Designing a minibinder against a DUF6265 protein

The target is a DUF6265 domain-containing protein from Flavobacteriaceae.

Target sequence: MKFYLAFLCLICTLSITSQNTLKLNNSKSPKATLTDVSWISGYWTGEALGGFVEEIWSDPYGKSMMGSFKLVTEGGEISFYELCAISEENNTLILRIKHFSKDLKGWEEKNETTDFKLVKIEKHKAYFDGLTFDLIDENNLDMYVVFKENGKEEQEMKFSYVLKK

Starting binder: RRELLEEILEEIKEYGRYRGKEVDARLEEKDGNLYIYVDVDGRELVFVYTKEEAKNISPMDLIFVMVLARAFVRQ

The two are predicted to dock like this:
Amino acid sequence: MKFYLAFLCLICTLSITSQNTLKLNNSKSPKATLTDVSWISGYWTGEALGGFVEEIWSDPYGKSMMGSFKLVTEGGEISFYELCAISEENNTLILRIKHFSKDLKGWEEKNETTDFKLVKIEKHKAYFDGLTFDLIDENNLDMYVVFKENGKEEQEMKFSYVLKK
Amino acid sequence: RRELLEEILEEIKEYGRYRGKEVDARLEEKDGNLYIYVDVDGRELVFVYTKEEAKNISPMDLIFVMVLARAFVRQ
């Protein structure tokens, strides 16, 4: 007697129980403005990736929030930079990033960006496709970013930021 | 993106020198697959990108390699 345990297929869909990111898939981004995410603004610092990280976000202006990131190794060397923008487009939000070596030579091609379309906004939590900002309290911001490990499993990196004064 | 990956491997070797460890980090292409070897004092970490995956290495993949390799050096 062969039992086809359809239940096993359902169990496989629950392999990631502490997931903090969402995917947009084929859905449209919800309507939003930068006032919905203005709480991301600030000078954020933390320890991550085997070093020291800074992420700075401007207040909304010109339908844009400009951001920057850098990683400083334990040895005091710059590992890489990011230049970022959260933009209002088509009545929604999109986060765009370019990555740079320490000499500002870019990783993306001239006309290429790494893009994260808006998926969902909750009070003080913004889900972009594979990237989440979560304001824990006025001084603590968590950020989650997905990456792919060998063999196709997606995993999340967490950045625990503290507001710098 | 192969050039950027080689830059990251040089950074990993420099990080090893900072940590007082002997690090060898190199790329090999074999049958269209890309292999990244990181050896730290005789311990080895290997990343494998299949032929299809190697065509689409993203900036996030570069960060992934850098993050895991640096953690491996630190151990």

Every structure and outcome here is a computed prediction, with no binding measured.

The first variant is Y15F in the binder's first helix, where Tyr15 rests against target Glu74 and hydrogen bonds to it. It scores level with the start, which remains the incumbent, the design each variant builds on until one beats it. Phenylalanine only grazes Glu74, so the hydroxyl's bond seems to be worth little.

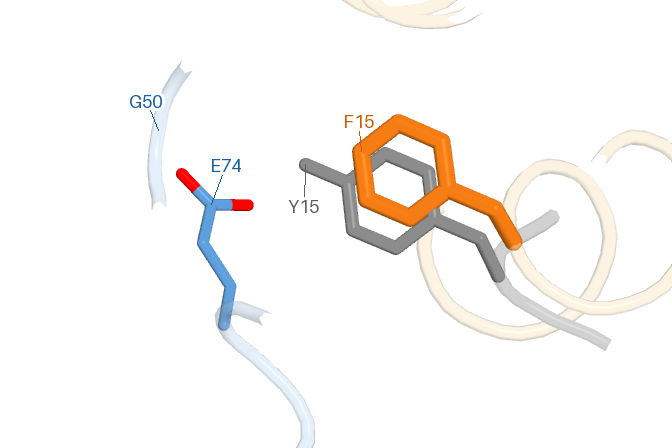
Y15F near target Gly50 and Glu74, with the old side chain gray, the new one orange and target residues blue. Each close-up shows one of several predicted models, with close polar atoms joined by dashes; the discussion ignores those that don't recur across predictions.

Next come R1T, V46L, I63A and F64M. Binder Arg1 forms a salt bridge with target Glu112, and Val46 grazes target Asn150. In the third helix, Ile63 lies against target Phe80 and Trp107, and Phe64 against target Phe147 and Glu149. Predicted binding is weaker. The binder shifts, Thr1 and Leu46 make no stable contact, Ala63 keeps only Phe80, and Met64 meets target Phe147 and Met157. Lost hydrophobic bulk at 63 is one possible cause among several.

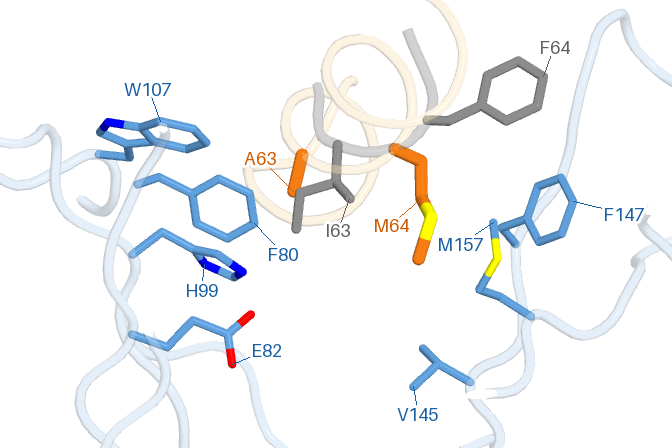
F64M and I63A with target Phe80, Trp107, Phe147 and Met157.

L4R and F64T change the binder's Leu4, which touches target Trp107, and the same Phe64. This variant scores above the start and becomes the incumbent. Both new residues keep the old partners, while binder Phe47 reaches target Glu149 and binder Glu53 hydrogen bonds to target Asn150. A smaller residue at 64 may let that target loop settle closer, though neither mutation is isolated.

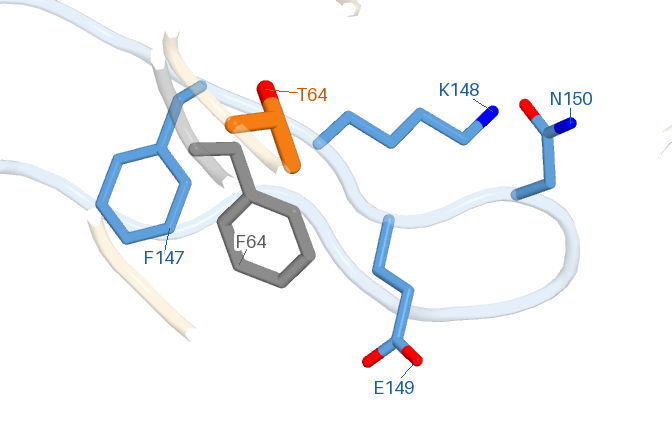
F64T beside target Phe147, Glu149 and Asn150.

R1V and E11Y replace Arg1, which now holds target Trp107 as well as Glu112, and Glu11, which touches target Thr73 and hydrogen bonds to target Ser79. The pair is predicted to be harmful. Val1 loses touch with the target, and Tyr11 keeps its neighbors without the hydrogen bond. Either loss, or the bulk of the ring, could be responsible.

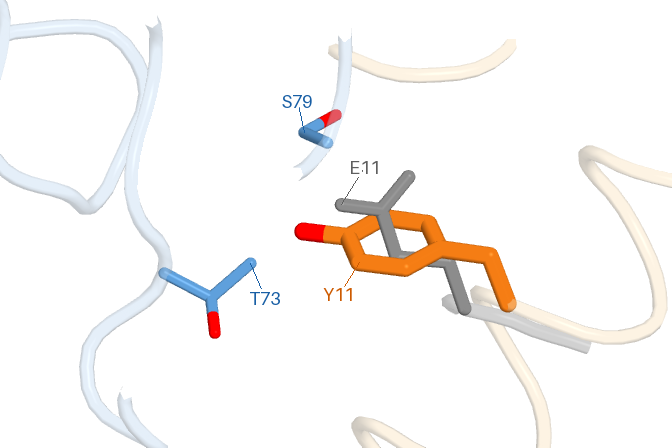
E11Y with target Thr73 and Ser79.

V67Y alters a third-helix valine sitting among target Leu49, Phe147 and Met157. Predicted binding is stronger, and the mutation is kept. Tyr67 has the same partners, so its larger ring probably fills this hydrophobic patch more completely.

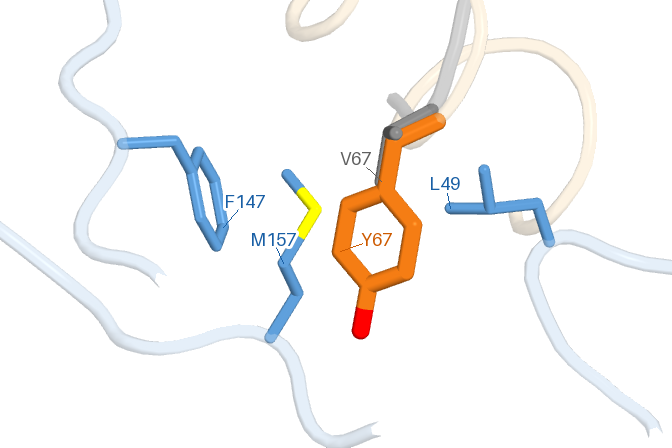
V67Y among target Leu49, Phe147 and Met157.

F47V and I63M follow. Phe47, on the binder's third strand, leans on target Glu149, while Ile63 touches target Phe80, His99, Trp107 and Met157. The variant scores below the incumbent. Val47 hardly reaches Glu149, and Met63 loses Met157. Flexible methionine may fit here less snugly than branched isoleucine, but the two effects are mixed.

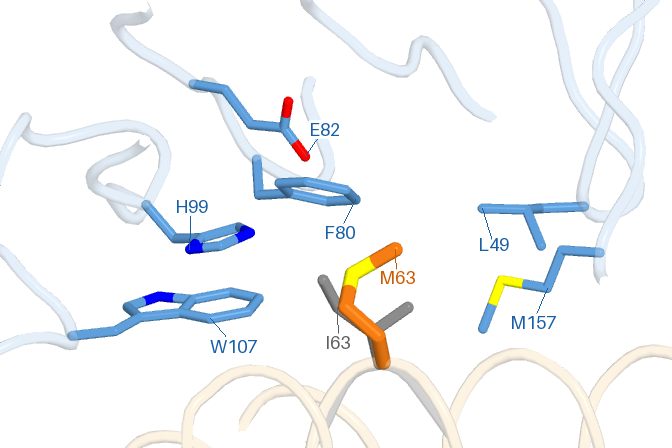
I63M with target Phe80, His99, Trp107 and Met157.

Another variant combines E11Q, V46D, E53V and Y67D. Binder Glu11 and Glu53 hydrogen bond to target Ser79 and Asn150 respectively, Val46 brushes target Glu149, and Tyr67 covers its hydrophobic patch. Predicted binding is much weaker. Gln11 still bonds to Ser79, but Asp46 and Val53 have no lasting contact, and Asp67 retains only target Leu49. Putting a charge on a greasy surface is the likeliest cost, although the other mutations may contribute.

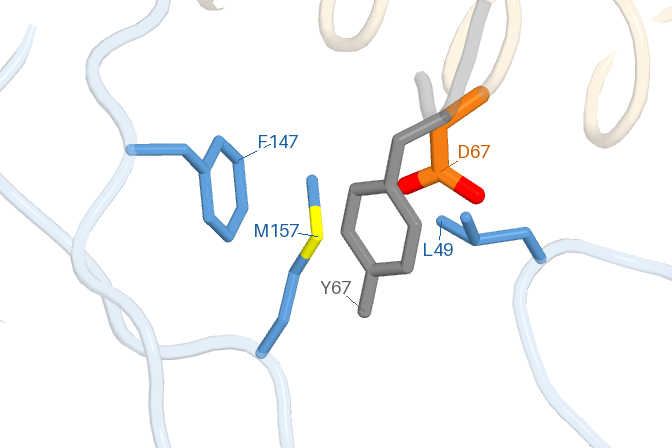
Y67D with target Leu49, Phe147 and Met157.

M66G and R70L act on the third helix, where Met66 touches target Phe80 and Arg70 hydrogen bonds to the backbone of target Leu49 and Gly50. Together they are predicted to be harmful. Gly66 loses the contact, and Leu70 merely skims Leu49. Glycine tends to loosen helices and leucine's side chain cannot hydrogen bond, so either could explain it.

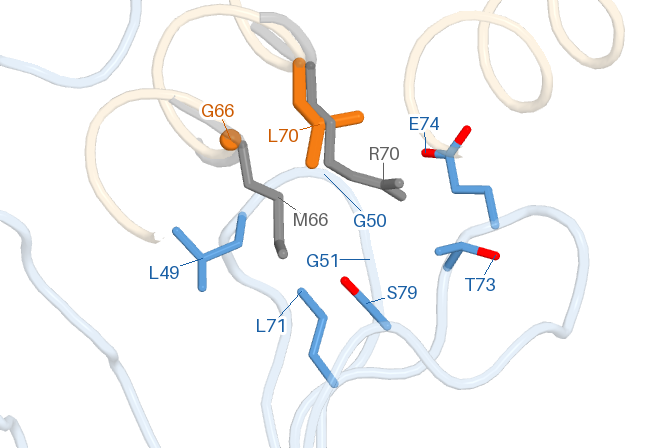
R70L and M66G near target Leu49, Gly50 and Leu71.

R1A and Y18R replace the arginine on target Trp107 and Glu112 and a first-helix tyrosine lying against target Glu74 and Gly75. The pair scores above the incumbent and is carried forward. Ala1 has no stable contact, Arg18 rests on Glu74, and binder Tyr15 gains target Gly50. Positive charge may suit this acidic loop, though no new salt bridge appears. The one from Arg1 looks dispensable.

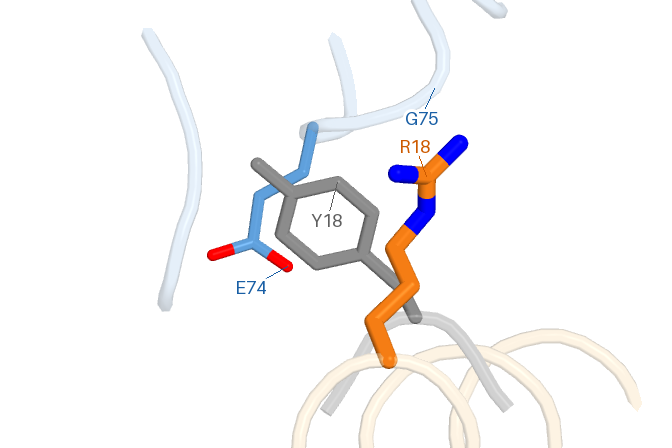
Y18R beside target Glu74 and Gly75.

E11P and F47V change the binder residues contacting target Ser79 and Glu149, respectively. They are predicted to be harmless, and the incumbent stays. Both contacts vanish, while binder Ile8 gains target Trp107, and binder Ile63 and Met66 gain target Leu49. Either the old contacts matter little or the new ones compensate. This also points toward I63M as the problem in the earlier pairing with F47V.

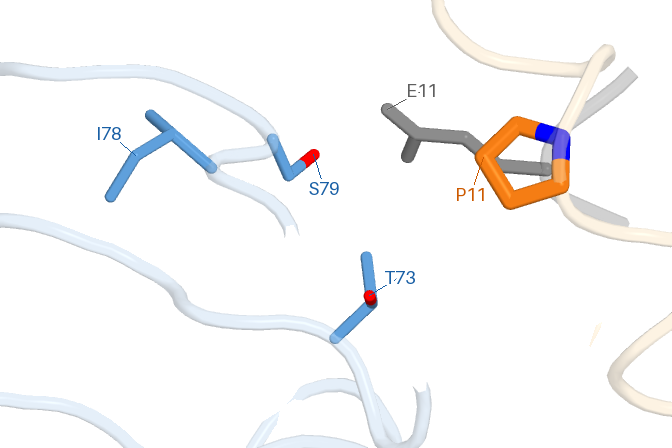
E11P near target Thr73, Ile78 and Ser79.

With E7Y and V48N, the old residues only brush target Ser101 and Asn150, respectively. The variant scores below the incumbent. Tyr7 bonds to the backbone of target Ser79 and Lys102 and touches target Ser101 and Trp107, while the Asn48 backbone bonds to Asn150. However, binder Tyr15 and Arg18 leave target Glu74, which may offset those additions.

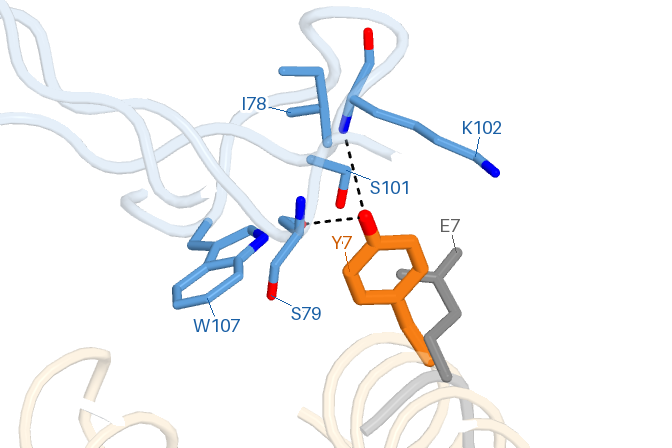
E7Y with target Ser79, Ser101, Lys102 and Trp107.

E11D shortens the glutamate that touches and hydrogen bonds to target Ser79. Predicted binding is weaker. Asp11 keeps the bond but not the packing, and binder Tyr15 and Arg18 again leave target Glu74. Since proline is tolerated here without any contact, perhaps the shorter acid pulls the helix out of position to reach its partner.

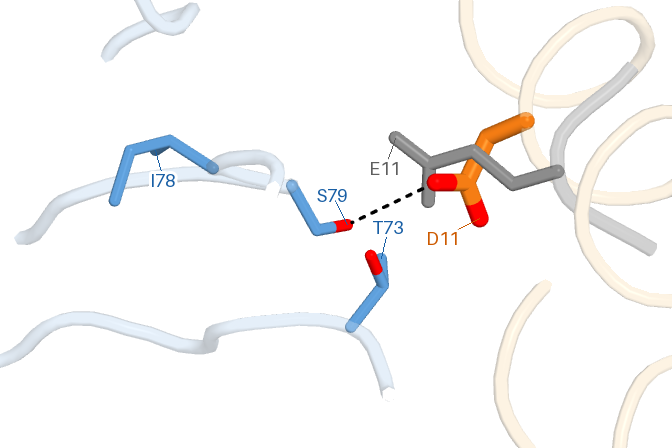
E11D beside target Thr73, Ile78 and Ser79.

I63A, alone this time, trims the side chain lying against target Phe80, Trp107 and Met157. It is predicted to be very harmful. The binder can no longer be placed reliably on the target, which suggests that Ile63 is a hydrophobic anchor and alanine is too small to stand in.

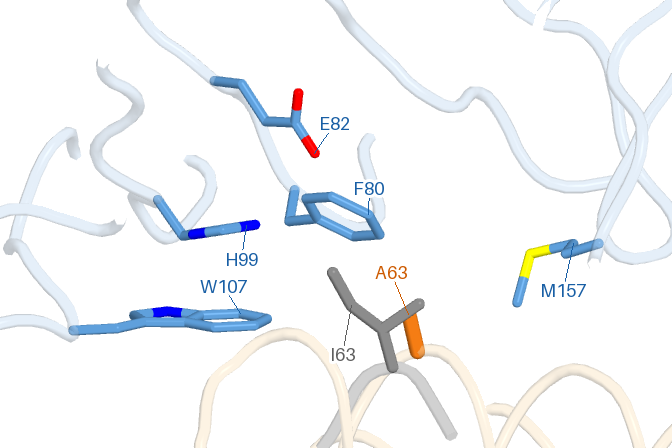
I63A with target Phe80, Trp107 and Met157.

Y15K, I63R, T64F and R70L arrive together. Besides that anchor, they replace Tyr15 on target Gly50 and Glu74, Thr64 on target Phe147, and Arg70 on the backbone of target Leu49. The variant scores far below the incumbent. Its placement is too uncertain to read contacts from, but burying a charge at 63 is a plausible cause.

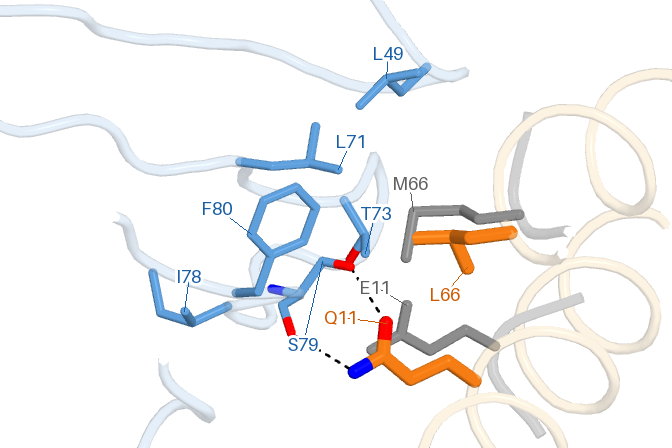
I63R and T64F near target Phe80, Glu82, Phe147 and Glu149.

The next set is E11Q, I57F, M66L and L68V. Binder Glu11 bonds to target Ser79, Ile57 sits in a loop without a target partner, Met66 touches target Phe80, and Leu68 touches target Phe147 and Glu149. Predicted binding is about unchanged, so none is kept. Gln11, Leu66 and Val68 retain those partners and Phe57 still has none, consistent with these positions accepting similar side chains.

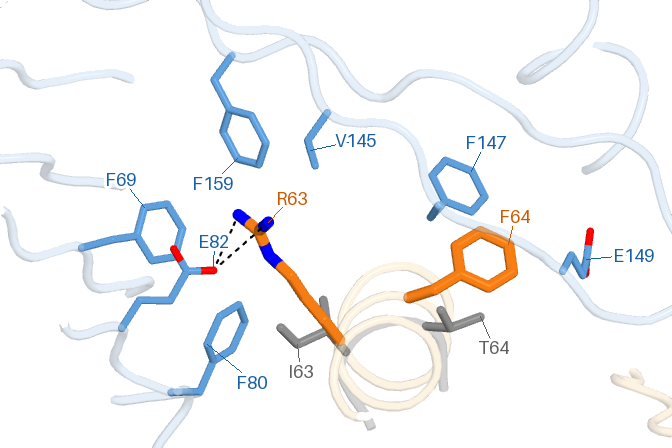
E11Q and M66L with target Leu49, Leu71, Ser79 and Phe80.

L45K changes a third-strand leucine that has no regular contact with the target. The mutation is predicted to be helpful and joins the incumbent. Lys45 forms a salt bridge with target Glu149, which apparently outweighs any repulsion from target Lys152 nearby.

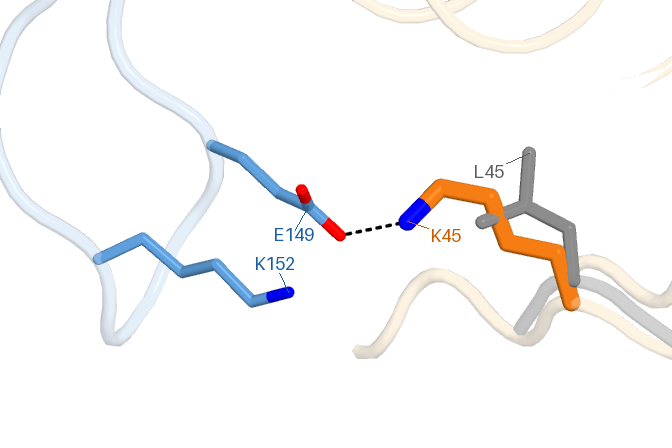
L45K with target Glu149 and Lys152.

R4P, V48T, L68V and R70K are then made together. Binder Arg4 touches target Trp107 and bonds to the backbone of target Ser79, and the Val48 backbone bonds to target Asn150. Leu68 lies on target Phe147 and Glu149, and Arg70 bonds to the backbone of target Leu49. The variant scores above the incumbent and replaces it. Pro4 keeps only Trp107 and Val68 only Phe147, while Thr48 and Lys70 preserve their bonds and binder Met66 gains target Leu71. These contacts do not clearly explain the gain, though proline often suits the start of a helix and threonine a strand.

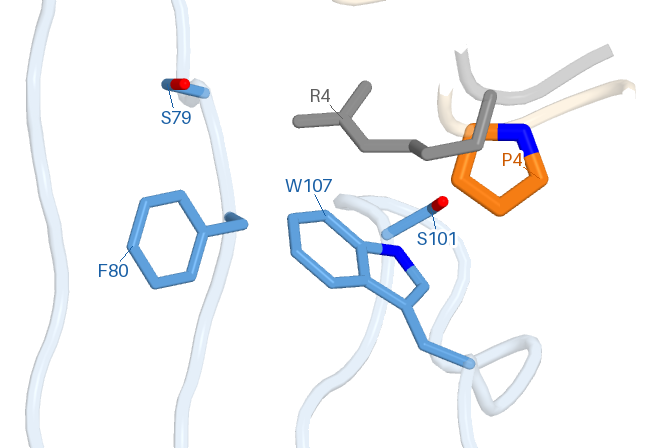
R4P near target Ser79, Phe80, Ser101 and Trp107.

P4L restores the original leucine where proline touches target Trp107. It is predicted to be harmless but brings no gain, so Pro4 stays. Leucine touches Trp107 too, suggesting that proline is not essential to the previous improvement.

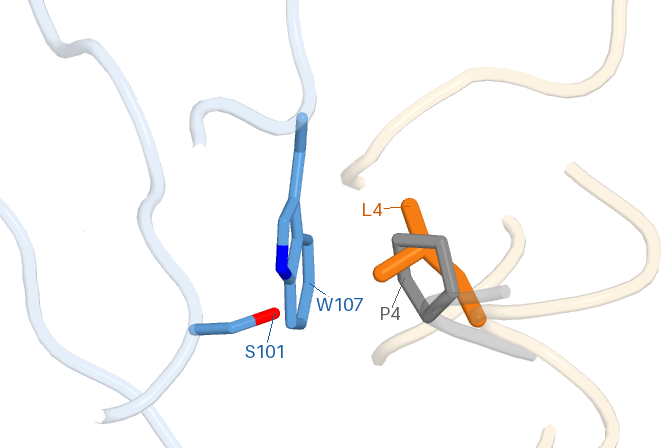
P4L beside target Ser101 and Trp107.

The best design overall carries R1A, L4P, Y18R, L45K, V48T, F64T, V67Y, L68V and R70K. It scores far above the start, and its interface is predicted with confidence.

Final binder: AREPLEEILEEIKEYGRRRGKEVDARLEEKDGNLYIYVDVDGREKVFTYTKEEAKNISPMDLITVMYVAKAFVRQ

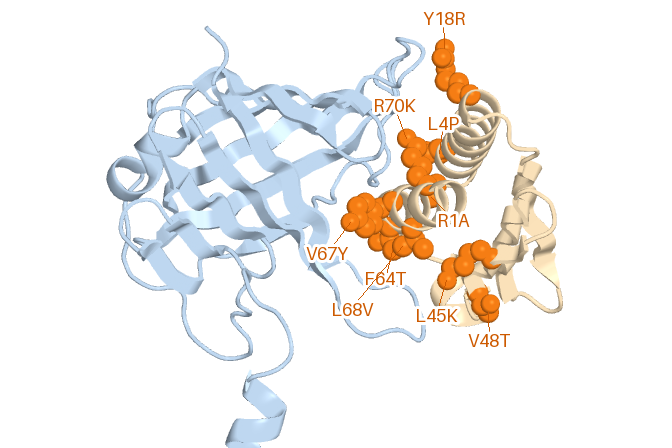
The final complex, with the target pale blue, the binder pale orange and side chains that differ from the start as orange spheres.

The predictions favor a binder whose third helix covers the target's hydrophobic surface, with isoleucine at 63 against target Phe80, Trp107 and Met157, and a large aromatic at 67 against target Leu49, Phe147 and Met157. They also favor lysine at 45 opposite target Glu149. With less certainty, since the evidence comes from combined mutations, they favor threonine at 64, methionine or leucine at 66, a basic hydrogen bond donor at 70 for the target's Leu49 backbone, and arginine at 18 near target Glu74.

Binder position 4 accepts varied side chains against target Trp107, and neither a salt bridge at 1 nor a hydroxyl at 15 appears necessary. The predictions argue against alanine at 63 and aspartate at 11, and probably against a charge at 63 or 67 or stripping the contacts from 66 and 70 together.